Substitutions in a nanobody designed against an Arcobacteraceae DUF4878 domain-containing lipoprotein

Target lipoprotein sequence: MKTTIKVSILALSSAILFTACGGESPKDATEKFYNSLKNGDVATFKKYSTDSTQRLMGLTFTMGCFDKDLKQENELSACMKTIFKDLNSFKVVDVKENSKVNATVIVEEKTKDNVKNNILELEKLEDQWKVSINK

Starting nanobody (VHH) sequence: QVQLVQSGGGLVQAGGSLRLSCAASVRLSDLPLMGWYRQAPGKQRELVADILIDGRTKYADSGKGRFTISRDNAKNTVYLQMNRLKPEDTAVYYCHAPGFLDLWDDAWGQGTQVTVSS

Co-folded model of the target and the binder:
């Protein structure tokens, strides 16, 4: 798979300018999103994901935790920890700010026996970067 | 707002069979889990069967081996086939699609009476 190193350098420059204004960067938002999943932090998950992302991930949670009542935050929290228990670590390895309100972030995910990259799209809604999964 | 409309049910003699149907107002591909619950007079509502979009199923012990849940995505309908019915299966049966956070609520069918006479 081709890396986006050149795009990373350009996106990093844009991210630096962005964070100099006191706002969160796409990297920061991505890290918050991932940590929310690992820790079962429902409030943070909601804050850093679009409604479409929440809907699509709701399918994943329902498939993985179908004996839980996922209207209840404590049960969803437990579900998140269960589904993401094998994610040992993650690292943002590339950021491309495509515009003031759109970014692409590449995350390296490590499980016990596997390393893979995940490509995330982020959009900025009401001054808040959110993970955006559109179909 | 997801709407679930049930059909089937009625009076049947012990040993008989019934098939319940539950039609959804949205595509079943948007409902990753559907199920059937029942409530007998004076008892709490209890799970009967669940079915996931990928076909995995879960059955309560009371109907295991006698009841079969299935889904037909083309018809947006989930079925409960109930065989070898017993008087203790007498209840109001509800189909169900679970909610998720504050994005959507649980949806319940209107209820279908099943009465099994001895």
């Amino acid at each position: 798979m081709k890396t986006t190193i050149k795009v990373s350098i350009l996106a990093l420059s844009s991210a630096i300018l962005f964070t100099a204004c006191g706002g969160e960067s796409p990297k920061d938002a991505t890290e918050k999103f991932y940590n929310s999943l690992k820790n079962g932090d429902v409030a943070t998950f909601k804050k850093y994901s679009t409604d479409s992302t929440q809907r699509l991930m709701g399918l994943t949670f329902t498939m993985g935790c179908f004996d839980k009542d996922l209207k209840q935050e404590n049960e969803l929290s437990a579900c998140m920890k269960t589904i993401f228990k094998d994610l040992n670590s993650f690292k943002v390895v590339d950021v491309k700010e495509n515009s003031k309100v759109n970014a692409t972030v590449i995350v390296e995910e490590k499980t016990k026996d596997n390393v893979k990259n995940n490509i995330l799209e982020l959009e900025k809604l009401e001054d808040q970067w959110k993970v955006s999964i559109n179909k | 707002q997801v709407q679930l409309v049930q059909s089937g049910g009625g009076l049947v003699q012990a040993g008989g069979s019934l098939r319940l149907s539950c039609a959804a107002s949205v595509r079943l591909s948007d409902l990753p889990l559907m199920g059937w619950y029942r409530q007998a007079p004076g008892k709490q509502r209890e799970l009967v069967a669940d079915i996931l979009i990928d076909g995995r199923t879960k059955y309560a012990d009371s109907g295991k081996g006698r009841f079969t849940i299935s889904r037909d995505n083309a018809k947006n309908t989930v079925y409960l086939q109930m065989n070898r019915l017993k008087p203790e299966d007498t209840a109001v049966y509800y189909c169900h699609a679970p909610g998720f956070l504050d994005l959507w609520d649980d949806a319940w069918g209107q209820g279908t009476q099943v009465t099994v006479s001895s």

All structures and outcomes described here came from computation, and none was measured. Both chains are numbered sequentially, without an antibody numbering scheme. Lipoprotein residues are always marked "target", and all others belong to the binder.

The site comprised helical surface, including target Q54 to M63, and a loop bearing target F66, D69, L70 and K71. In the starting design, CDR1 (P32, L33) and CDR2 (L52, I53, D54, R56, K58) gathered around target T62, M63 and F66. CDR3, from F100 to D106, supplied both hydrophobic and acidic side chains and reached target K46, R55, L76 and the loop. Each step was made from, and compared with, the best design at that point, called the parent.

Step 1. D54L and L101G together ranked far worse than the starting design. D54 had rested against target M63, while L101 had packed against target K46 and L76 and formed backbone hydrogen bonds with target L70 and K71. The variant could not be placed on the target with confidence. Glycine removes the leucine side chain and makes the backbone more flexible, which may have loosened CDR3, but the effects of the two substitutions were not separated. Neither was kept.

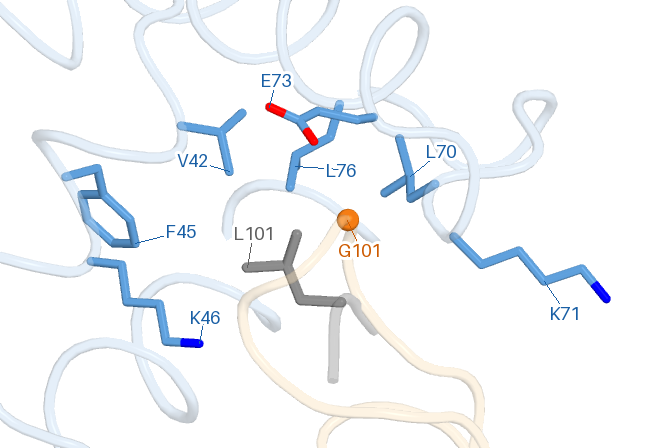
L101G near target K46, L70, K71 and L76, with the old side chain in gray, the new residue in orange and target residues in blue. Only one of the repeated predictions is pictured each time, with dashes for its possible hydrogen bonds; the discussion ignores those that don't recur across predictions.

Step 2. D105T was predicted to be harmful and was discarded. In the parent, this CDR3 aspartate formed a salt bridge with target K71; with threonine, no reliable binding mode emerged. Threonine is polar but uncharged, so the loss probably reflected the removal of a negative partner for the lysine.

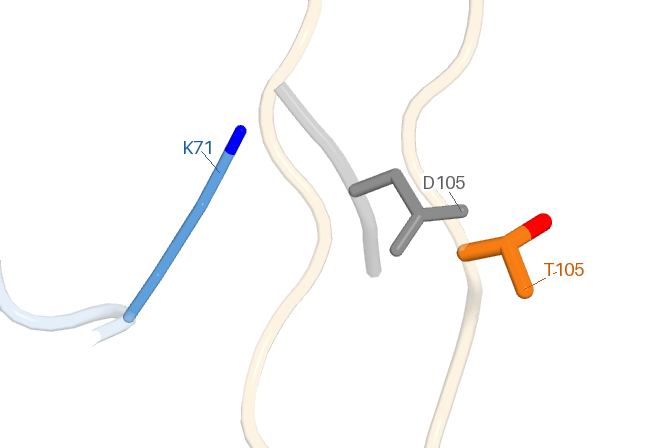
D105T shown with target K71.

Step 3. Combining F100W with L101Y gave a predicted loss, and the parent stood. F100 had lain against target G58, F61, L70 and L76, with L101 beside it in CDR3. The variant's placement was uncertain. Both replacements are bulkier and add a polar group, which could suit a closely fitted nonpolar surface poorly, although either alone might have been responsible.

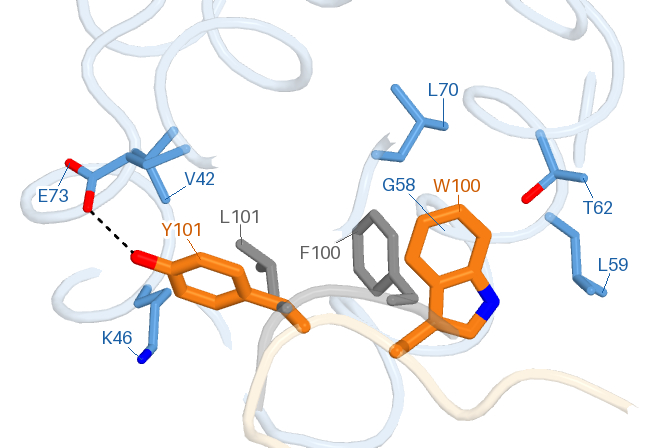
F100W and L101Y among target V42, K46, G58, L59, T62, L70 and E73.

Step 4. G99D was predicted to be harmless, ranking about level with the parent, and was not adopted. In CDR3, G99 had only grazed target L70 and K71, and the aspartate grazed just the lysine. L101 lost its backbone hydrogen bonds and its packing against target K46. Meanwhile, D106 gained a salt bridge with target K71, R56 packed against target F66, and K58 hydrogen-bonded to that residue's backbone. These changes may have roughly cancelled.

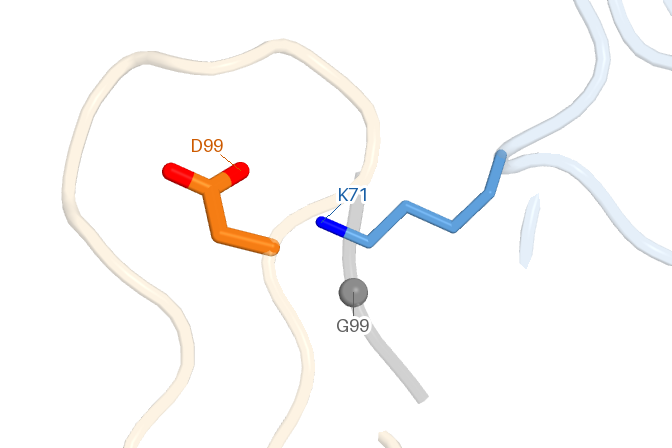
G99D shown with target K71.

Step 5. L33V ranked better and became the parent. Like leucine, valine at this CDR1 position packed against target T62 and F66. Elsewhere, W104 gained contact with target G58 and L59, while R56 lost its hydrogen bond to the backbone of target M63. A shorter side chain that was still nonpolar may have let the binder settle more favorably against the helix.

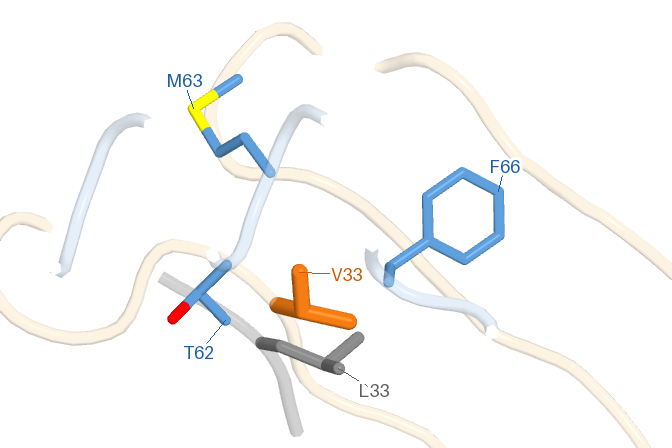
L33V beside target T62, M63 and F66.

Step 6. D102F produced a large predicted loss and was rejected. D102, in CDR3, had formed a salt bridge with target K46, and the variant yielded no dependable complex. Phenylalanine both removed the charge and added a large ring, so this step alone could not distinguish lost attraction from crowding.

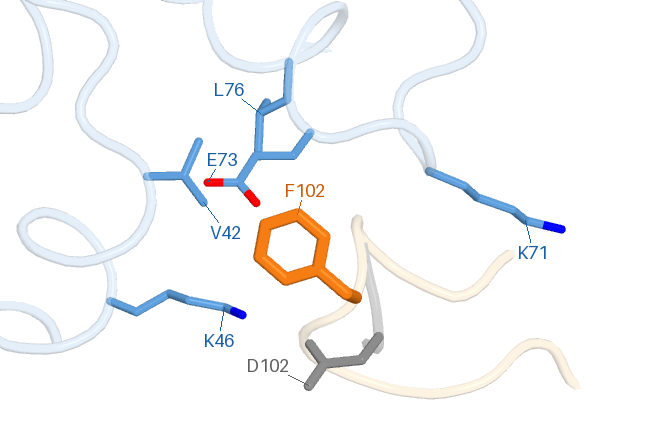
D102F with target V42, K46, K71, E73 and L76.

Step 7. With G99M, the design ranked far worse, so glycine stayed. G99 had made only glancing contact with target L70 and K71, and the variant had no well-defined position, leaving the contacts uninformative. A long side chain may have disturbed the shape of CDR3, although step 4 showed that glycine was not required in every context.

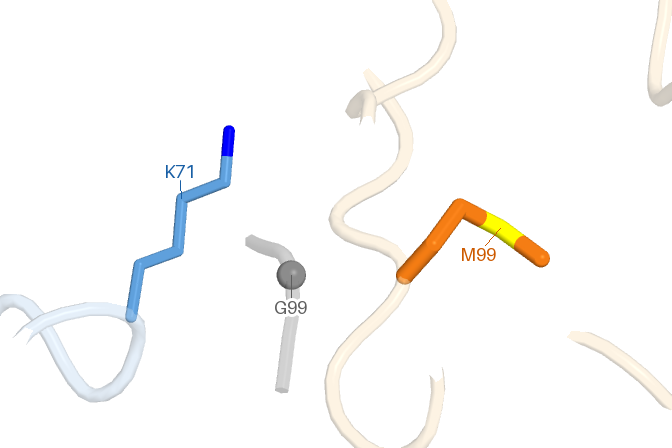
G99M shown with target K71.

Step 8. D102A was predicted to be very harmful and was dropped. Alanine could not maintain the salt bridge to target K46, and the binder was not confidently positioned. Because a small replacement fared badly, as the large one in step 6 had, the missing carboxylate was a likelier explanation than bulk.

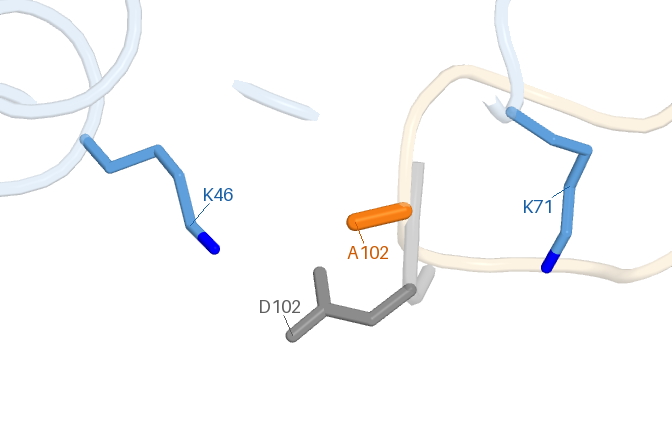
D102A with target K46 and K71, the variant superimposed on the parent's pose.

Step 9. The pair L101D and D102S ranked far worse and was not retained. In the parent, L101 lay against target V42, K46 and L76, and D102 paired with target K46. No trustworthy arrangement was found for the variant. In effect, the acid moved one position along the loop, onto a largely nonpolar patch. Either the lost leucine packing or the lost salt bridge could account for the result.

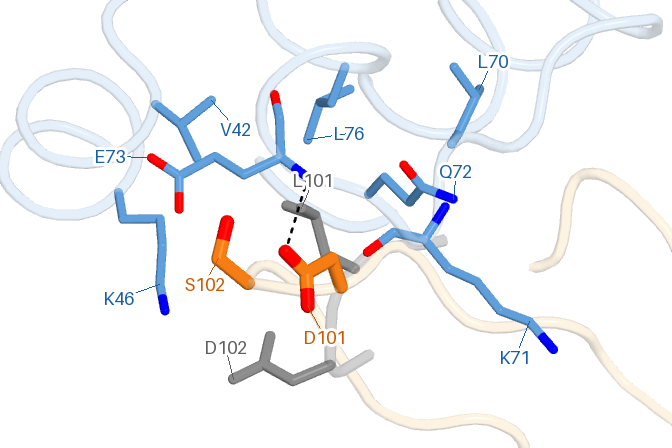
L101D and D102S near target V42, K46, L70, K71 and L76.

Step 10. V33T brought a predicted loss, and valine remained. Threonine exchanged the valine's packing against target T62 and F66 for a hydrogen bond to the backbone of target T62, and P32 also lost contact with that residue. As valine and threonine are nearly the same shape, the comparison suggested that nonpolar contact was worth more here than a hydrogen bond, perhaps because a hydroxyl must shed water to enter an interface.

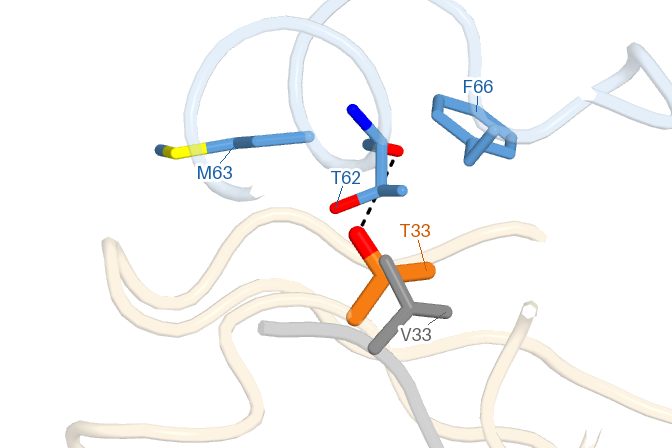
V33T beside target T62, M63 and F66.

Step 11. R56L ranked worse and was set aside. The CDR2 arginine had only brushed target M63 in this parent, and leucine made no consistent contact. F100 gained packing against target T62, but P32 lost it, and D54 no longer packed against target M63. The weak direct contact explained little, so the effect may have been indirect, through the seating of the loops.

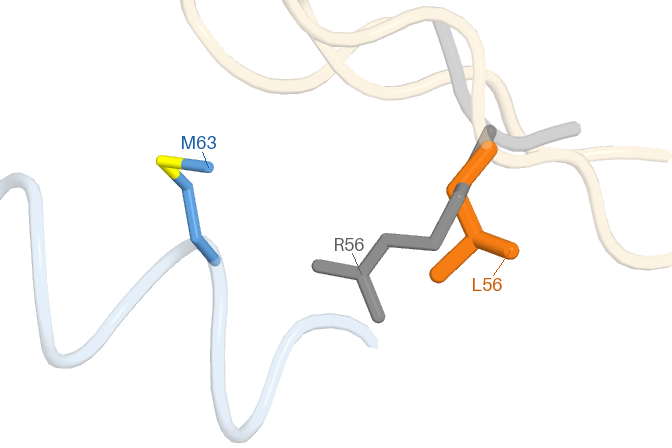
R56L shown with target M63.

Step 12. L52I was predicted to be helpful and was carried forward with L33V. Isoleucine preserved this CDR2 position's packing against target M63 and F66. R56 regained its hydrogen bond to the backbone of target M63, while P32 lost contact with target T62. Branching closer to the backbone may have adjusted the loop while keeping a hydrophobic face toward the methionine and phenylalanine.

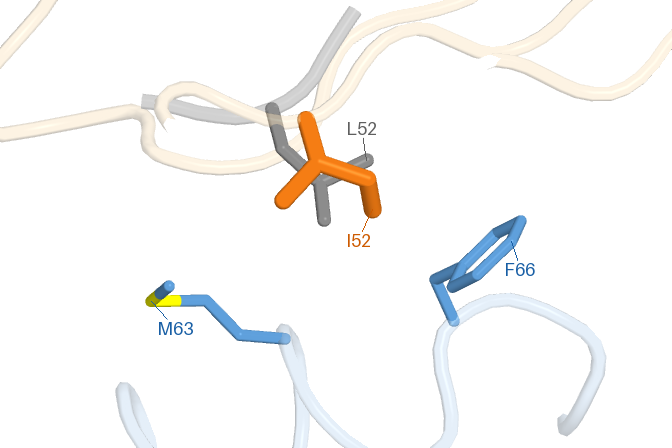
L52I beside target M63 and F66.

Step 13. Together, L31I and R56S gave a predicted loss, leaving the parent unchanged. Position 31 in CDR1 had no persistent target contact as either residue. R56 had hydrogen-bonded to the backbone of target M63, whereas the much shorter serine made no lasting contact. This and step 11 pointed to a preference for arginine, though a contribution from L31I could not be excluded.

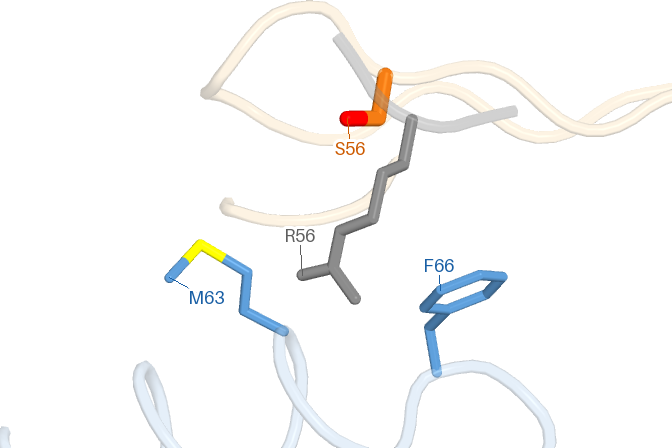
R56S with target M63 and F66.

Step 14. L31I with D50L ranked better, and both entered the parent. Residue 31 again lacked steady contact. D50, in CDR2, had packed against target F66, while leucine only skimmed target T62, M63 and F66. The framework now engaged target F66, with Y37 hydrogen-bonding to its backbone and L47 packing against it. V33 lost contact with that residue, and P32 lost its packing against target L59 and M63. Removing a charge beside an aromatic ring may have favored this rearrangement, but D50L was never tested alone.

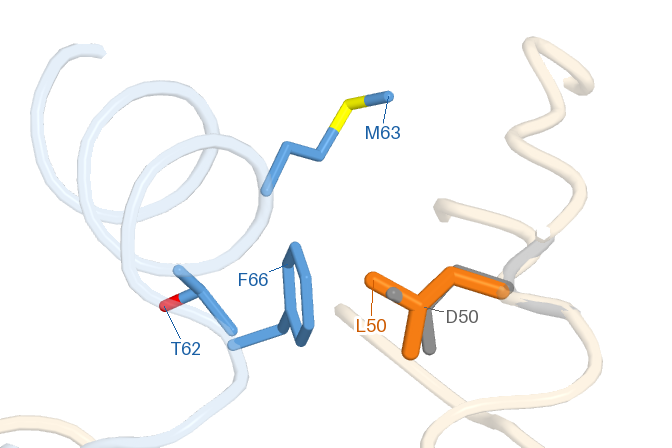
D50L with target T62, M63 and F66, the previous binder superimposed on the new pose.

Step 15. D54G left the ranking essentially unchanged and was not taken forward. By this stage D54 had no regular contact with the target, and glycine had none either, although L50 gained packing against target M63. The aspartate side chain therefore appeared dispensable in this parent.

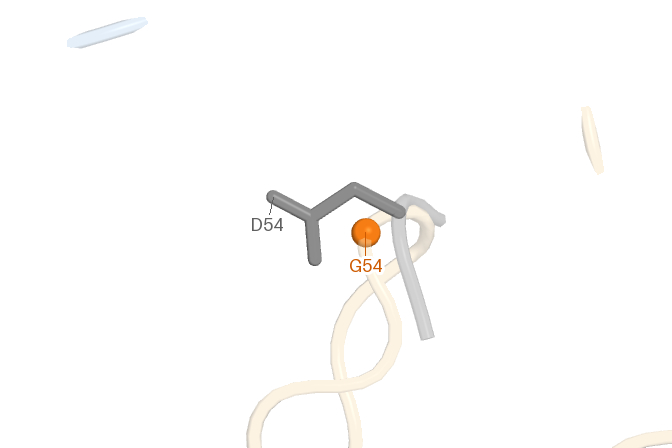
D54G, with no target residue near enough to be drawn.

Step 16. G99D, repeated on the current parent, ranked far worse and was discarded. Glycine still made only marginal contact with target L70 and K71, but this time the aspartate variant could not be reliably placed. The substitutions accumulated since step 4 may have left less freedom for the compensating rearrangement seen there. Tolerance in one parent did not carry over to another.

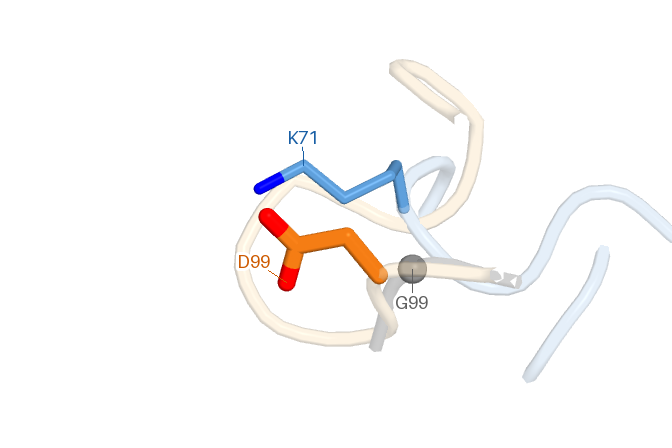
G99D with target K71, the variant superimposed on the parent's pose.

Step 17. P32Y plus I52N caused a large predicted loss, and neither was kept. Tyrosine packed against target L59, which proline had scarcely reached, and asparagine retained the contact that I52 had made with target M63. V33 shifted from target T62 to target M63. These modest changes did not explain the size of the loss. A polar amide against methionine and the removal of proline's constraint on CDR1 were both possible causes.

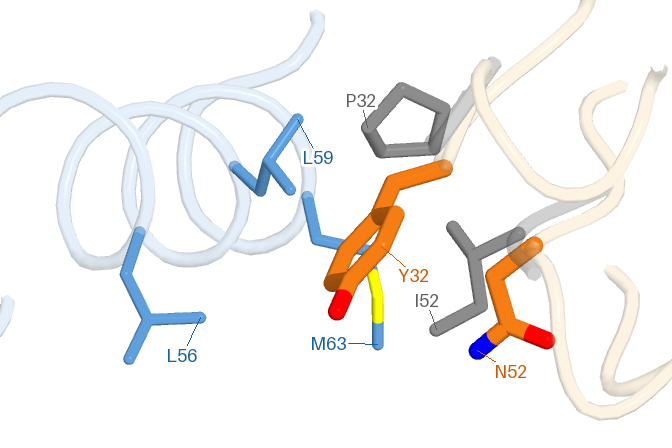
P32Y and I52N with target L56, L59 and M63, the previous binder superimposed on the new pose.

The best design overall was that of step 14, carrying L31I, L33V, D50L and L52I. It ranked far better than the start, and its interface was predicted with confidence.

Final sequence: QVQLVQSGGGLVQAGGSLRLSCAASVRLSDIPVMGWYRQAPGKQRELVALIIIDGRTKYADSGKGRFTISRDNAKNTVYLQMNRLKPEDTAVYYCHAPGFLDLWDDAWGQGTQVTVSS

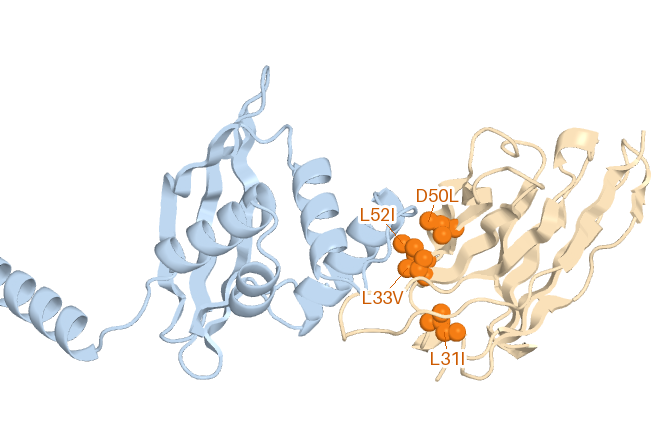
The final complex, with the target in pale blue, the binder in pale orange and side chains that differ from the start as orange spheres.

Against this target, the predictions favored a CDR3 with hydrophobic anchors and nearby acids. F100 covered target G58, F61, L70 and L76, while L101 packed against target K46 and L76 and hydrogen-bonded to the target loop through its backbone. L103 and W104, which were never varied, lay along the helix. Aspartate was preferred at 105, opposite target K71, and at 102, although the latter's salt bridge to target K46 was not among the final contacts. Glycine was the safest residue at 99. Every variant altering F100 or L101 ranked worse, though each carried two substitutions.

Around target T62, M63 and F66, the predictions favored aliphatic side chains: valine at 33, isoleucine at 52 and, in combination with L31I, leucine at 50, supported by Y37, L47 and K58. Arginine was preferred at 56 despite its intermittent contact, whereas position 54 tolerated glycine. The predictions argued against removing the acids at 102 and 105, changing the size or polarity of the anchors at 100 and 101, and introducing a polar side chain at 33 or, less certainly, at 52.